The target is eS24, an archaeal protein of the small ribosomal subunit. The binder, a nanobody, meets it at a site where helices flank a beta strand, with hydrophobic and charged side chains close together.

Target sequence: MTIVIIERKENKLLKRKELKATVKDQTTTPSRVSIIQALAKSEKAKPECIIIKSISTLYGSRAATIELFIYDSAESLQRIESIHKKSKKHAPEEKKKEGAE

Starting nanobody: QVQLQESGGGLVQAGGSLRLSCAKSGRGYSIYRMGWFRQAPGKEREFVAAINWDFGTPNYADSVKGRFTILRDKGMNTAYLQMNSLEPEDTAVYYCAALLWDDDDDENYFFWGQGTQVTVSS

Folding the sequences together gives this model.
């Protein structure tokens, strides 16, 4: 597995690095575990400080594009990510859809 | 939909132990990280512990290191927080917090449980 960093930005306000990377020579769908292990090694970061935001597989190719954050600490990661909560089903208004789900 | 089912709170004397549980149910998401925050009356919510679901790596706030242990059971989609040597300062509402991956849009979302009261009497 080869990971190439194509964008790198430091966000000092949020105490994290914001990265975009390409994974190459992938024979199957990339797993978060393998990606995080490789990034932890190459970026000299703790796995618990890395969070994958998205993985976009390039259809018809052996590459995937990854967006990720590397936080200064696991506590910062947990605190910041808890603020950006979003739920597709969490609507504040009363849905008259009588809960058939 | 996704639900976080919490249990295990209650009243205990100082020096005692409690174990909290948080189980994720519902379809459509997979667990990325799971853990707890707590909030005492009049204080801000603070991080307690979390576990990376894939690696099993725990992380703890300094105030609980050595006393609390977080574990996960991947087969049961459940995390456990074993709280030993409890002190009155641990009194708070403990909220399960989960970072879940939505396989449909390849993004993650943060979910909160409803909270479990833990009271440690002196």
């Amino acid at each position: 597995m080869t990971i190439v960093i194509i964008e790198r930005k430091e966000n000092k306000l949020l105490k994290r690095k914001e990265l975009k990377a390409t994974v190459k020579d992938q024979t199957t769908t990339p797993s978060r575990v393998s990606i995080i292990q490789a990034l932890a090694k190459s970026e000299k970061a703790k796995p618990e400080c890395i969070i994958i935001k998205s993985i976009s597989t390039l259809y018809g190719s052996r590459a995937a594009t990854i967006e990720l954050f590397i936080y200064d600490s696991a506590e910062s990661l947990q605190r910041i990510e808890s603020i950006h909560k979003k739920s597709k089903k969490h609507a504040p208004e009363e849905k008259k859809k009588e809960g058939a789900e | 939909q996704v639900q976080l089912q919490e249990s295990g709170g209650g009243l205990v004397q100082a020096g005692g132990s409690l174990r909290l549980s948080c189980a994720k149910s519902g379809r459509g998401y997979s667990i990325y990280r799971m853990g707890w925050f707590r909030q005492a009356p009049g204080k801000e919510r603070e991080f307690v512990a979390a576990i990376n679901w894939d690696f099993g790596t725990p992380n703890y706030a300094d105030s609980v290191k050595g006393r609390f242990t977080i574990l996960r059971d991947k087969g049961m989609n459940t995390a456990y927080l074993q709280m030993n040597s409890l002190e009155p300062e641990d009194t708070a509402v403990y909220y399960c917090a989960a970072l879940l991956w939505d396989d449909d849009d390849d993004e993650n979302y943060f979910f909160w449980g409803q909270g479990t009261q833990v009271t440690v009497s002196s």

Residues are numbered sequentially along each chain, not by an antibody scheme. Each round makes substitutions in the parent sequence, the best nanobody up to that point, and is compared with it. All structures and effects here are predictions from a model, with no experimental test behind them.

## Round 1: R33->F

In CDR1, R33 hydrogen-bonds to the backbone of target E48 and I50 and touches E48 and L77. With phenylalanine there, the modelled interaction gets much stronger, and this becomes the parent sequence.

F33 rests against target L77 and Q78. Covering the leucine with a nonpolar ring probably outweighs the lost hydrogen bonds. Elsewhere, binder N52 reaches target E48, and binder E107 forms a salt bridge with target K86.

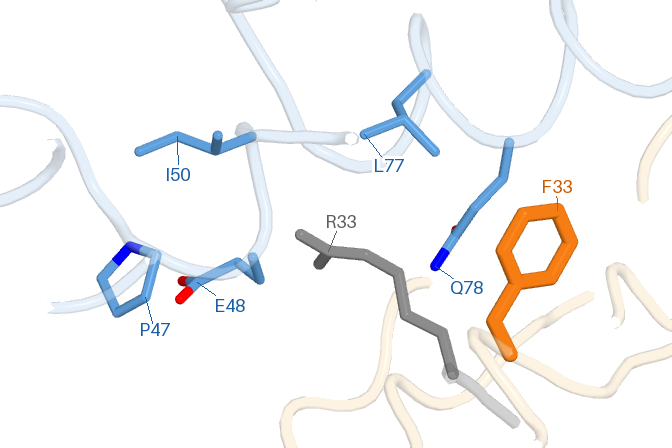
R33->F near target E48, I50, L77 and Q78, with the old side chain gray, the new one orange and the target blue. Here and below, any dashes link polar atoms that lie close in one sampled model; the description keeps to bonds found in a majority of the models.

## Round 2: N108->G

N108, in CDR3, hydrogen-bonds to the backbone of target I52. The substitution makes the modelled interaction much weaker and is dropped.

Glycine only grazes target K53 and K86. Losing the side-chain bond likely removes an anchor between the loop and the strand.

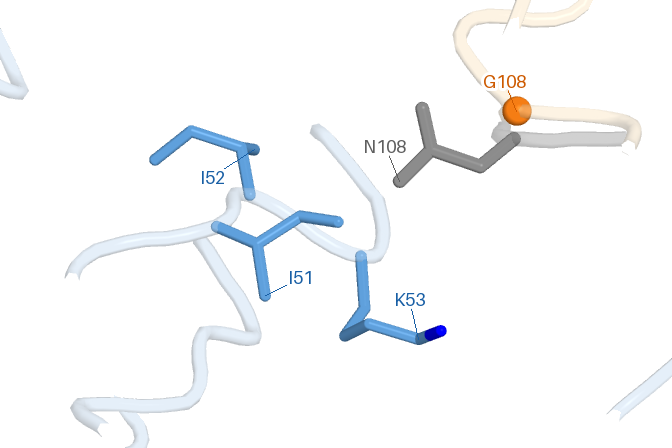
N108->G beside target I51, I52 and K53.

## Round 3: S30->E + N108->I

S30 in CDR1 hydrogen-bonds to target R32, while N108 holds the target's I52 backbone. The modelled interaction weakens, so the parent sequence stays.

E30 makes a salt bridge with R32, and I108 lies against target I51 and K53, but binder F33 loses target L77. The missing I52 bond is a plausible cause, as in round 2.

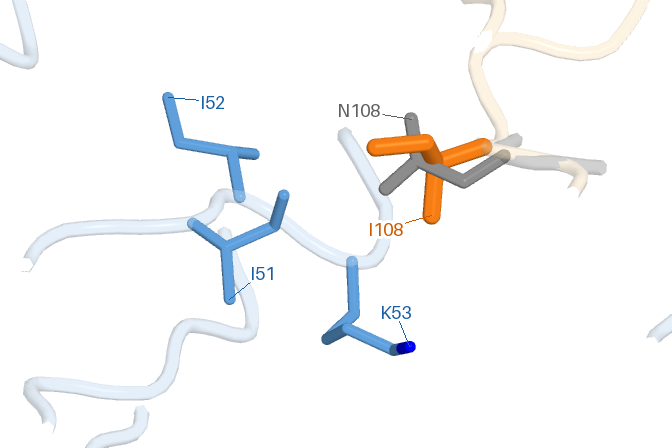
N108->I with target I51, I52 and K53.

## Round 4: F55->M + N59->Q

Both sit in CDR2: F55 covers target V33, I36, Q37 and P47, and N59 touches target A74 and E75. This pair gives a far weaker modelled interaction and is discarded.

The model cannot place the nanobody reliably. Flexible methionine may fill the ring's largely nonpolar patch poorly, though glutamine could also contribute.

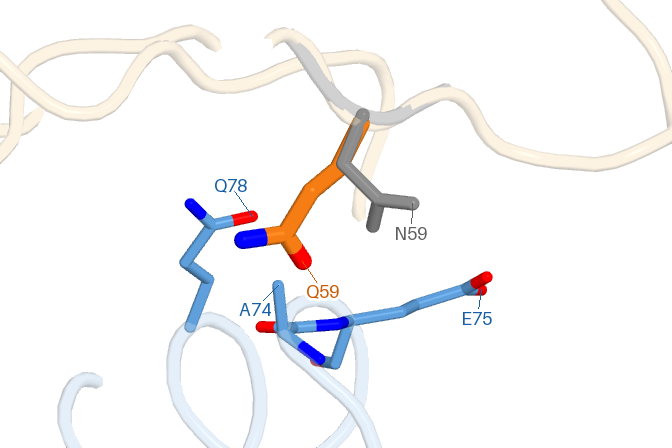
N59->Q overlaid on the parent's pose, near target A74, E75 and Q78.

## Round 5: N59->L + D102->S

N59 lies against target A74 and E75, and D102 in CDR3 forms a salt bridge with target K88. The modelled interaction gets stronger, and both substitutions enter the parent sequence.

L59 meets target E75 and Q78, while S102 has no lasting contact. Leucine may suit the carbon-rich stems of those helix side chains, and the salt bridge appears dispensable, but neither change is tested alone.

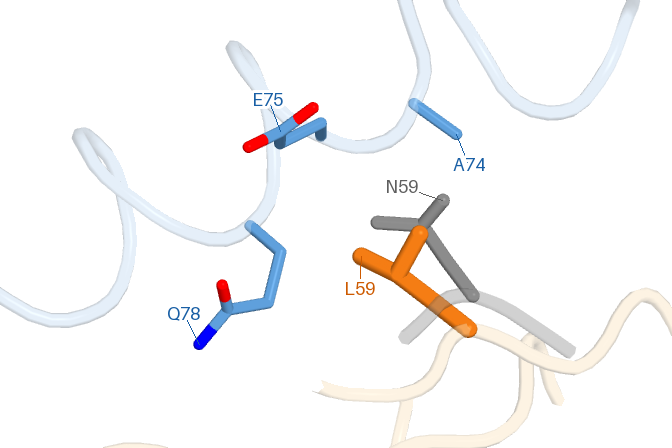
N59->L beside target A74, E75 and Q78.

## Round 6: S30->F + L59->R

Here S30 gives up its hydrogen bond to target R32, and L59 its contact with target E75 and Q78. The result is a much weaker modelled interaction, and neither is kept.

No dependable binding position emerges, even though arginine could in principle pair with E75. Either bulky replacement may crowd its site.

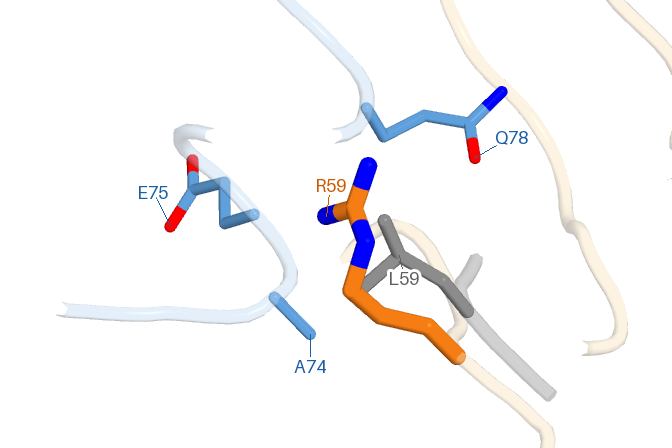
L59->R near target A74, E75 and Q78.

## Round 7: F55->D + L59->N

F55 contacts target I36, Q37 and P47, and L59 contacts target E75 and Q78. The modelled interaction weakens sharply, leaving the parent sequence unchanged.

The nanobody's placement becomes uncertain. Earlier parents tolerate N59, so suspicion falls mainly on the charge that D55 brings to a largely nonpolar patch.

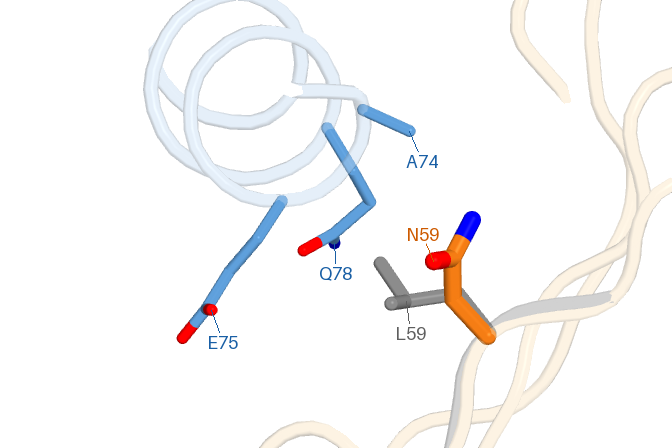
L59->N overlaid on the parent's pose, with target A74, E75 and Q78.

## Round 8: Y32->N + D106->N

Binder Y32 in CDR1 leans on target I51, and D106 in CDR3 only brushes target K53, S54 and I55. Together the substitutions strengthen the modelled interaction, giving a new parent sequence.

N32 hydrogen-bonds to target R32. N106 sits against target I55 and bonds to its backbone, plausibly because an amide can donate a hydrogen bond where aspartate cannot. Binder F33 also gains target E81. Either asparagine, or both, may account for the gain.

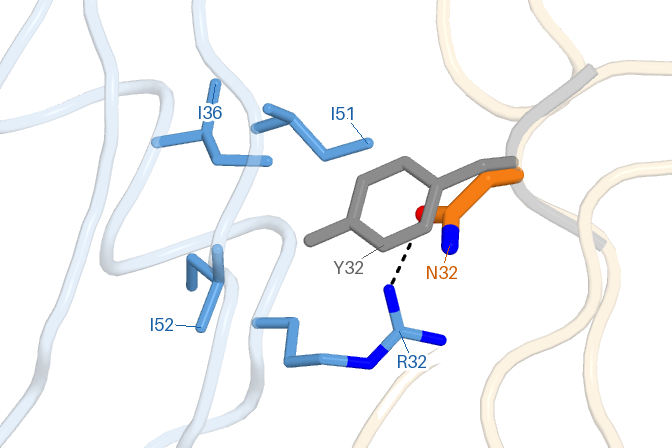
Binder Y32->N among target R32, I36, I51 and I52.

## Round 9: N52->Y + Y109->M

N52 in CDR2 touches target E48, and Y109 in CDR3 rests on target K86 and A91. A large weakening of the modelled interaction follows, and the pair is set aside.

Y52 still meets E48, but M109 hardly reaches target K89. The nanobody shifts, losing the contact of its F33 with E81 and the salt bridge from its E107 to K86. Extra bulk at 52 or the missing ring at 109 could be responsible.

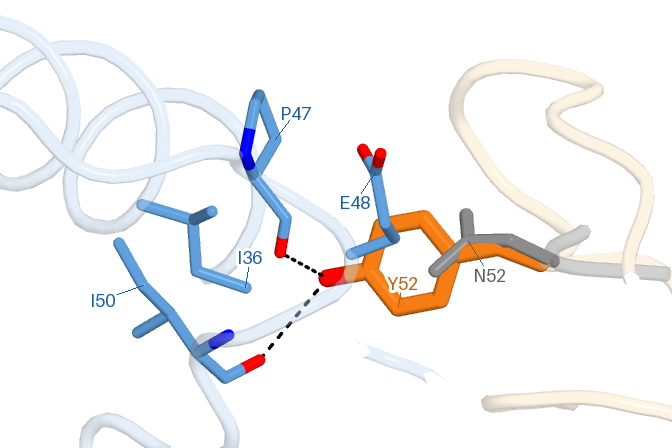
N52->Y near target I36, P47, E48 and I50.

## Round 10: W101->Q

W101 in CDR3 spans target R32 and the strand from I52 to I55. With glutamine, the modelled interaction is far weaker, so tryptophan stays.

The model no longer settles on an arrangement. A smaller, polar side chain probably cannot replace the broad indole surface that bridges helix and strand.

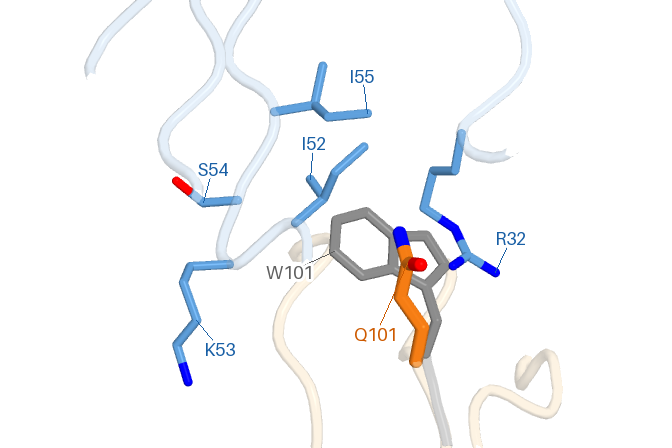
W101->Q overlaid on the parent's pose, with target R32 and I52 to I55.

## Round 11: D54->Y + F110->Y

D54 in CDR2 contacts target V33, and F110 in CDR3 contacts target S82. The modelled interaction gets much weaker, and the parent sequence stands.

Y54 keeps V33, and Y110 hydrogen-bonds to the backbone of target E81 and S82. However, the nanobody moves: its F33 loses E81 and its F55 loses I36. The new bonds may come at the expense of the wider fit.

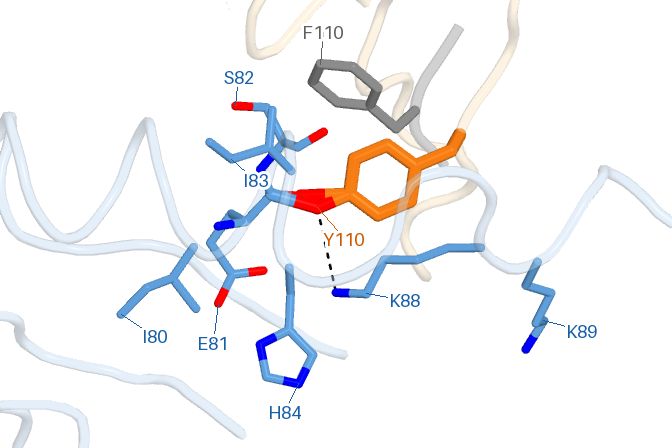
F110->Y near target E81, S82, H84 and K88.

## Round 12: Y109->D + F111->Y

In CDR3, Y109 lies on target K86 and A91, and F111 on target P92. These substitutions greatly weaken the modelled interaction and are not retained.

D109 touches target K85 and forms a salt bridge with K88, while Y111 has no stable partner. The binder shifts, and its F33, T57 and L59 lose contacts. As in round 9, removing the ring at 109 may help unseat it.

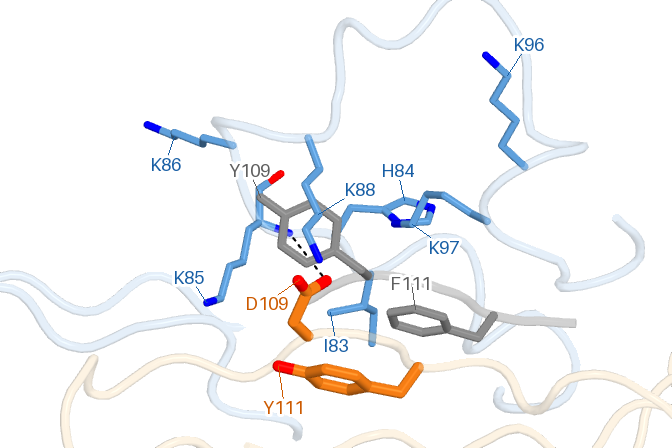
Y109->D + F111->Y with target K85, K86, K88 and K96.

## Round 13: N108->F

N108 supplies the hydrogen bond to the target's I52 backbone. Phenylalanine leaves the modelled interaction far weaker and is rejected.

The predicted placement is unreliable. Like glycine and isoleucine, phenylalanine has no side-chain group to make that bond, which suggests the amide matters more than size.

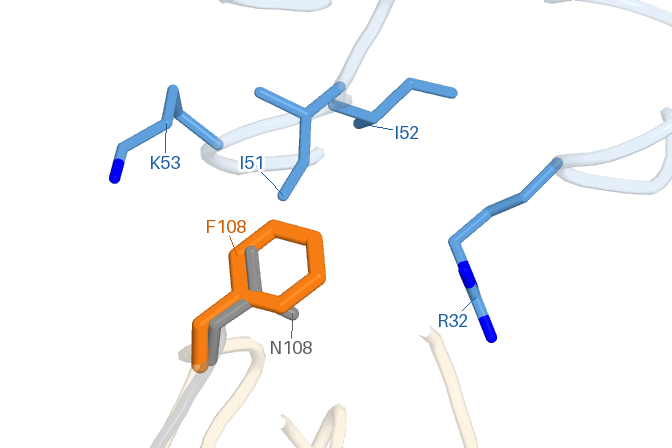
N108->F overlaid on the parent's pose, near target R32, I51, I52 and K53.

## Round 14: F55->L + E107->P

F55 covers target V33, I36, Q37 and P47, while E107 in CDR3 pairs with target K86. The modelled interaction becomes much weaker, so neither carries forward.

The model finds no convincing complex. Leucine offers less surface than the ring, and proline removes the salt bridge and constrains the loop; either could explain the loss.

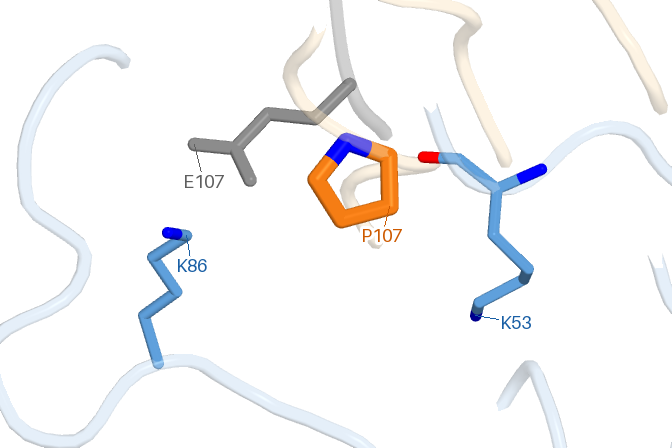
E107->P overlaid on the parent's pose, beside target K53 and K86.

## Round 15: S30->H + F110->S

S30 hydrogen-bonds to target R32, and F110 sits against target S82. The pair yields a weaker modelled interaction and is dropped.

H30 touches R32 without the hydrogen bond, and S110 bonds to the backbone of target H84. That new bond may not repay what serine at 30 and the ring at 110 provide.

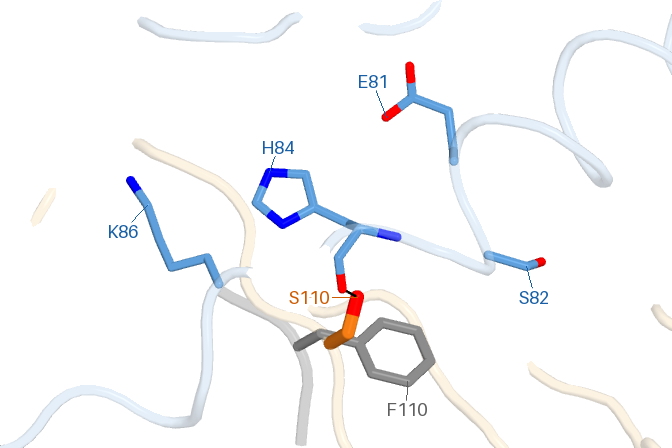
F110->S near target E81, S82, H84 and K86.

## Round 16: L99->N + F110->I

In CDR3, L99 makes only glancing contact with target I51 and E81, and F110 meets target S82. The modelled interaction weakens greatly, and the parent sequence is retained.

No well-defined complex results. Isoleucine may fit less well than the ring, or L99 may support the loop's shape; the contacts do not settle this.

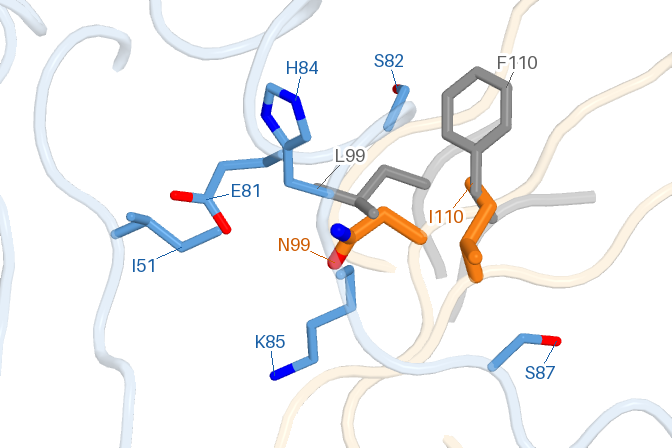
L99->N + F110->I near target I51, E81, S82 and H84.

## What the predictions favor

The best design comes from round 8 and carries Y32->N + R33->F + N59->L + D102->S + D106->N. Its interface is modelled with confidence, and its predicted interaction is much stronger than the starting nanobody's.

Final nanobody: QVQLQESGGGLVQAGGSLRLSCAKSGRGYSINFMGWFRQAPGKEREFVAAINWDFGTPLYADSVKGRFTILRDKGMNTAYLQMNSLEPEDTAVYYCAALLWSDDDNENYFFWGQGTQVTVSS

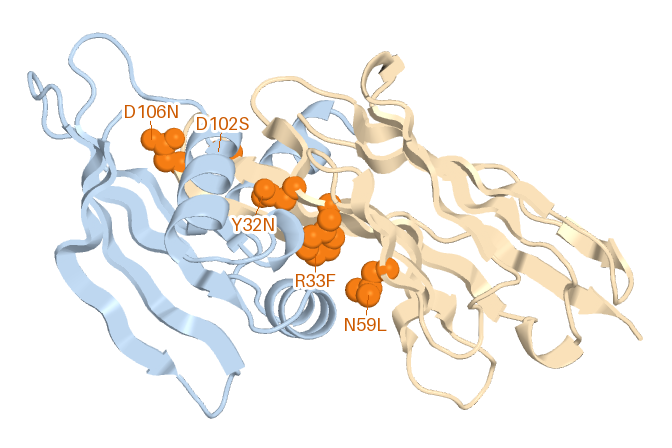
The final complex, with the target pale blue, the nanobody pale orange and the substituted side chains as orange spheres.

Single substitutions give the clearest guidance. The predictions favor phenylalanine at binder position 33 against target L77, tryptophan at 101 across target R32 and the strand, and asparagine at 108 bonding to the target's I52 backbone.

Paired substitutions suggest the rest. The target's V33, I36 and P47 patch seems to want the ring of binder F55, and the helix around A74 to Q78 suits binder L59. Small polar residues at binder 30 and 32 serve target R32, and asparagine at 106 serves the target's I55 backbone. Binder E107, Y109, F110 and F111 are worth keeping against the target stretch from S82 to P92.

The predictions argue against removing the interface's phenylalanine and tryptophan rings or the amide at 108, and against trading the existing fit for one new salt bridge or hydrogen bond.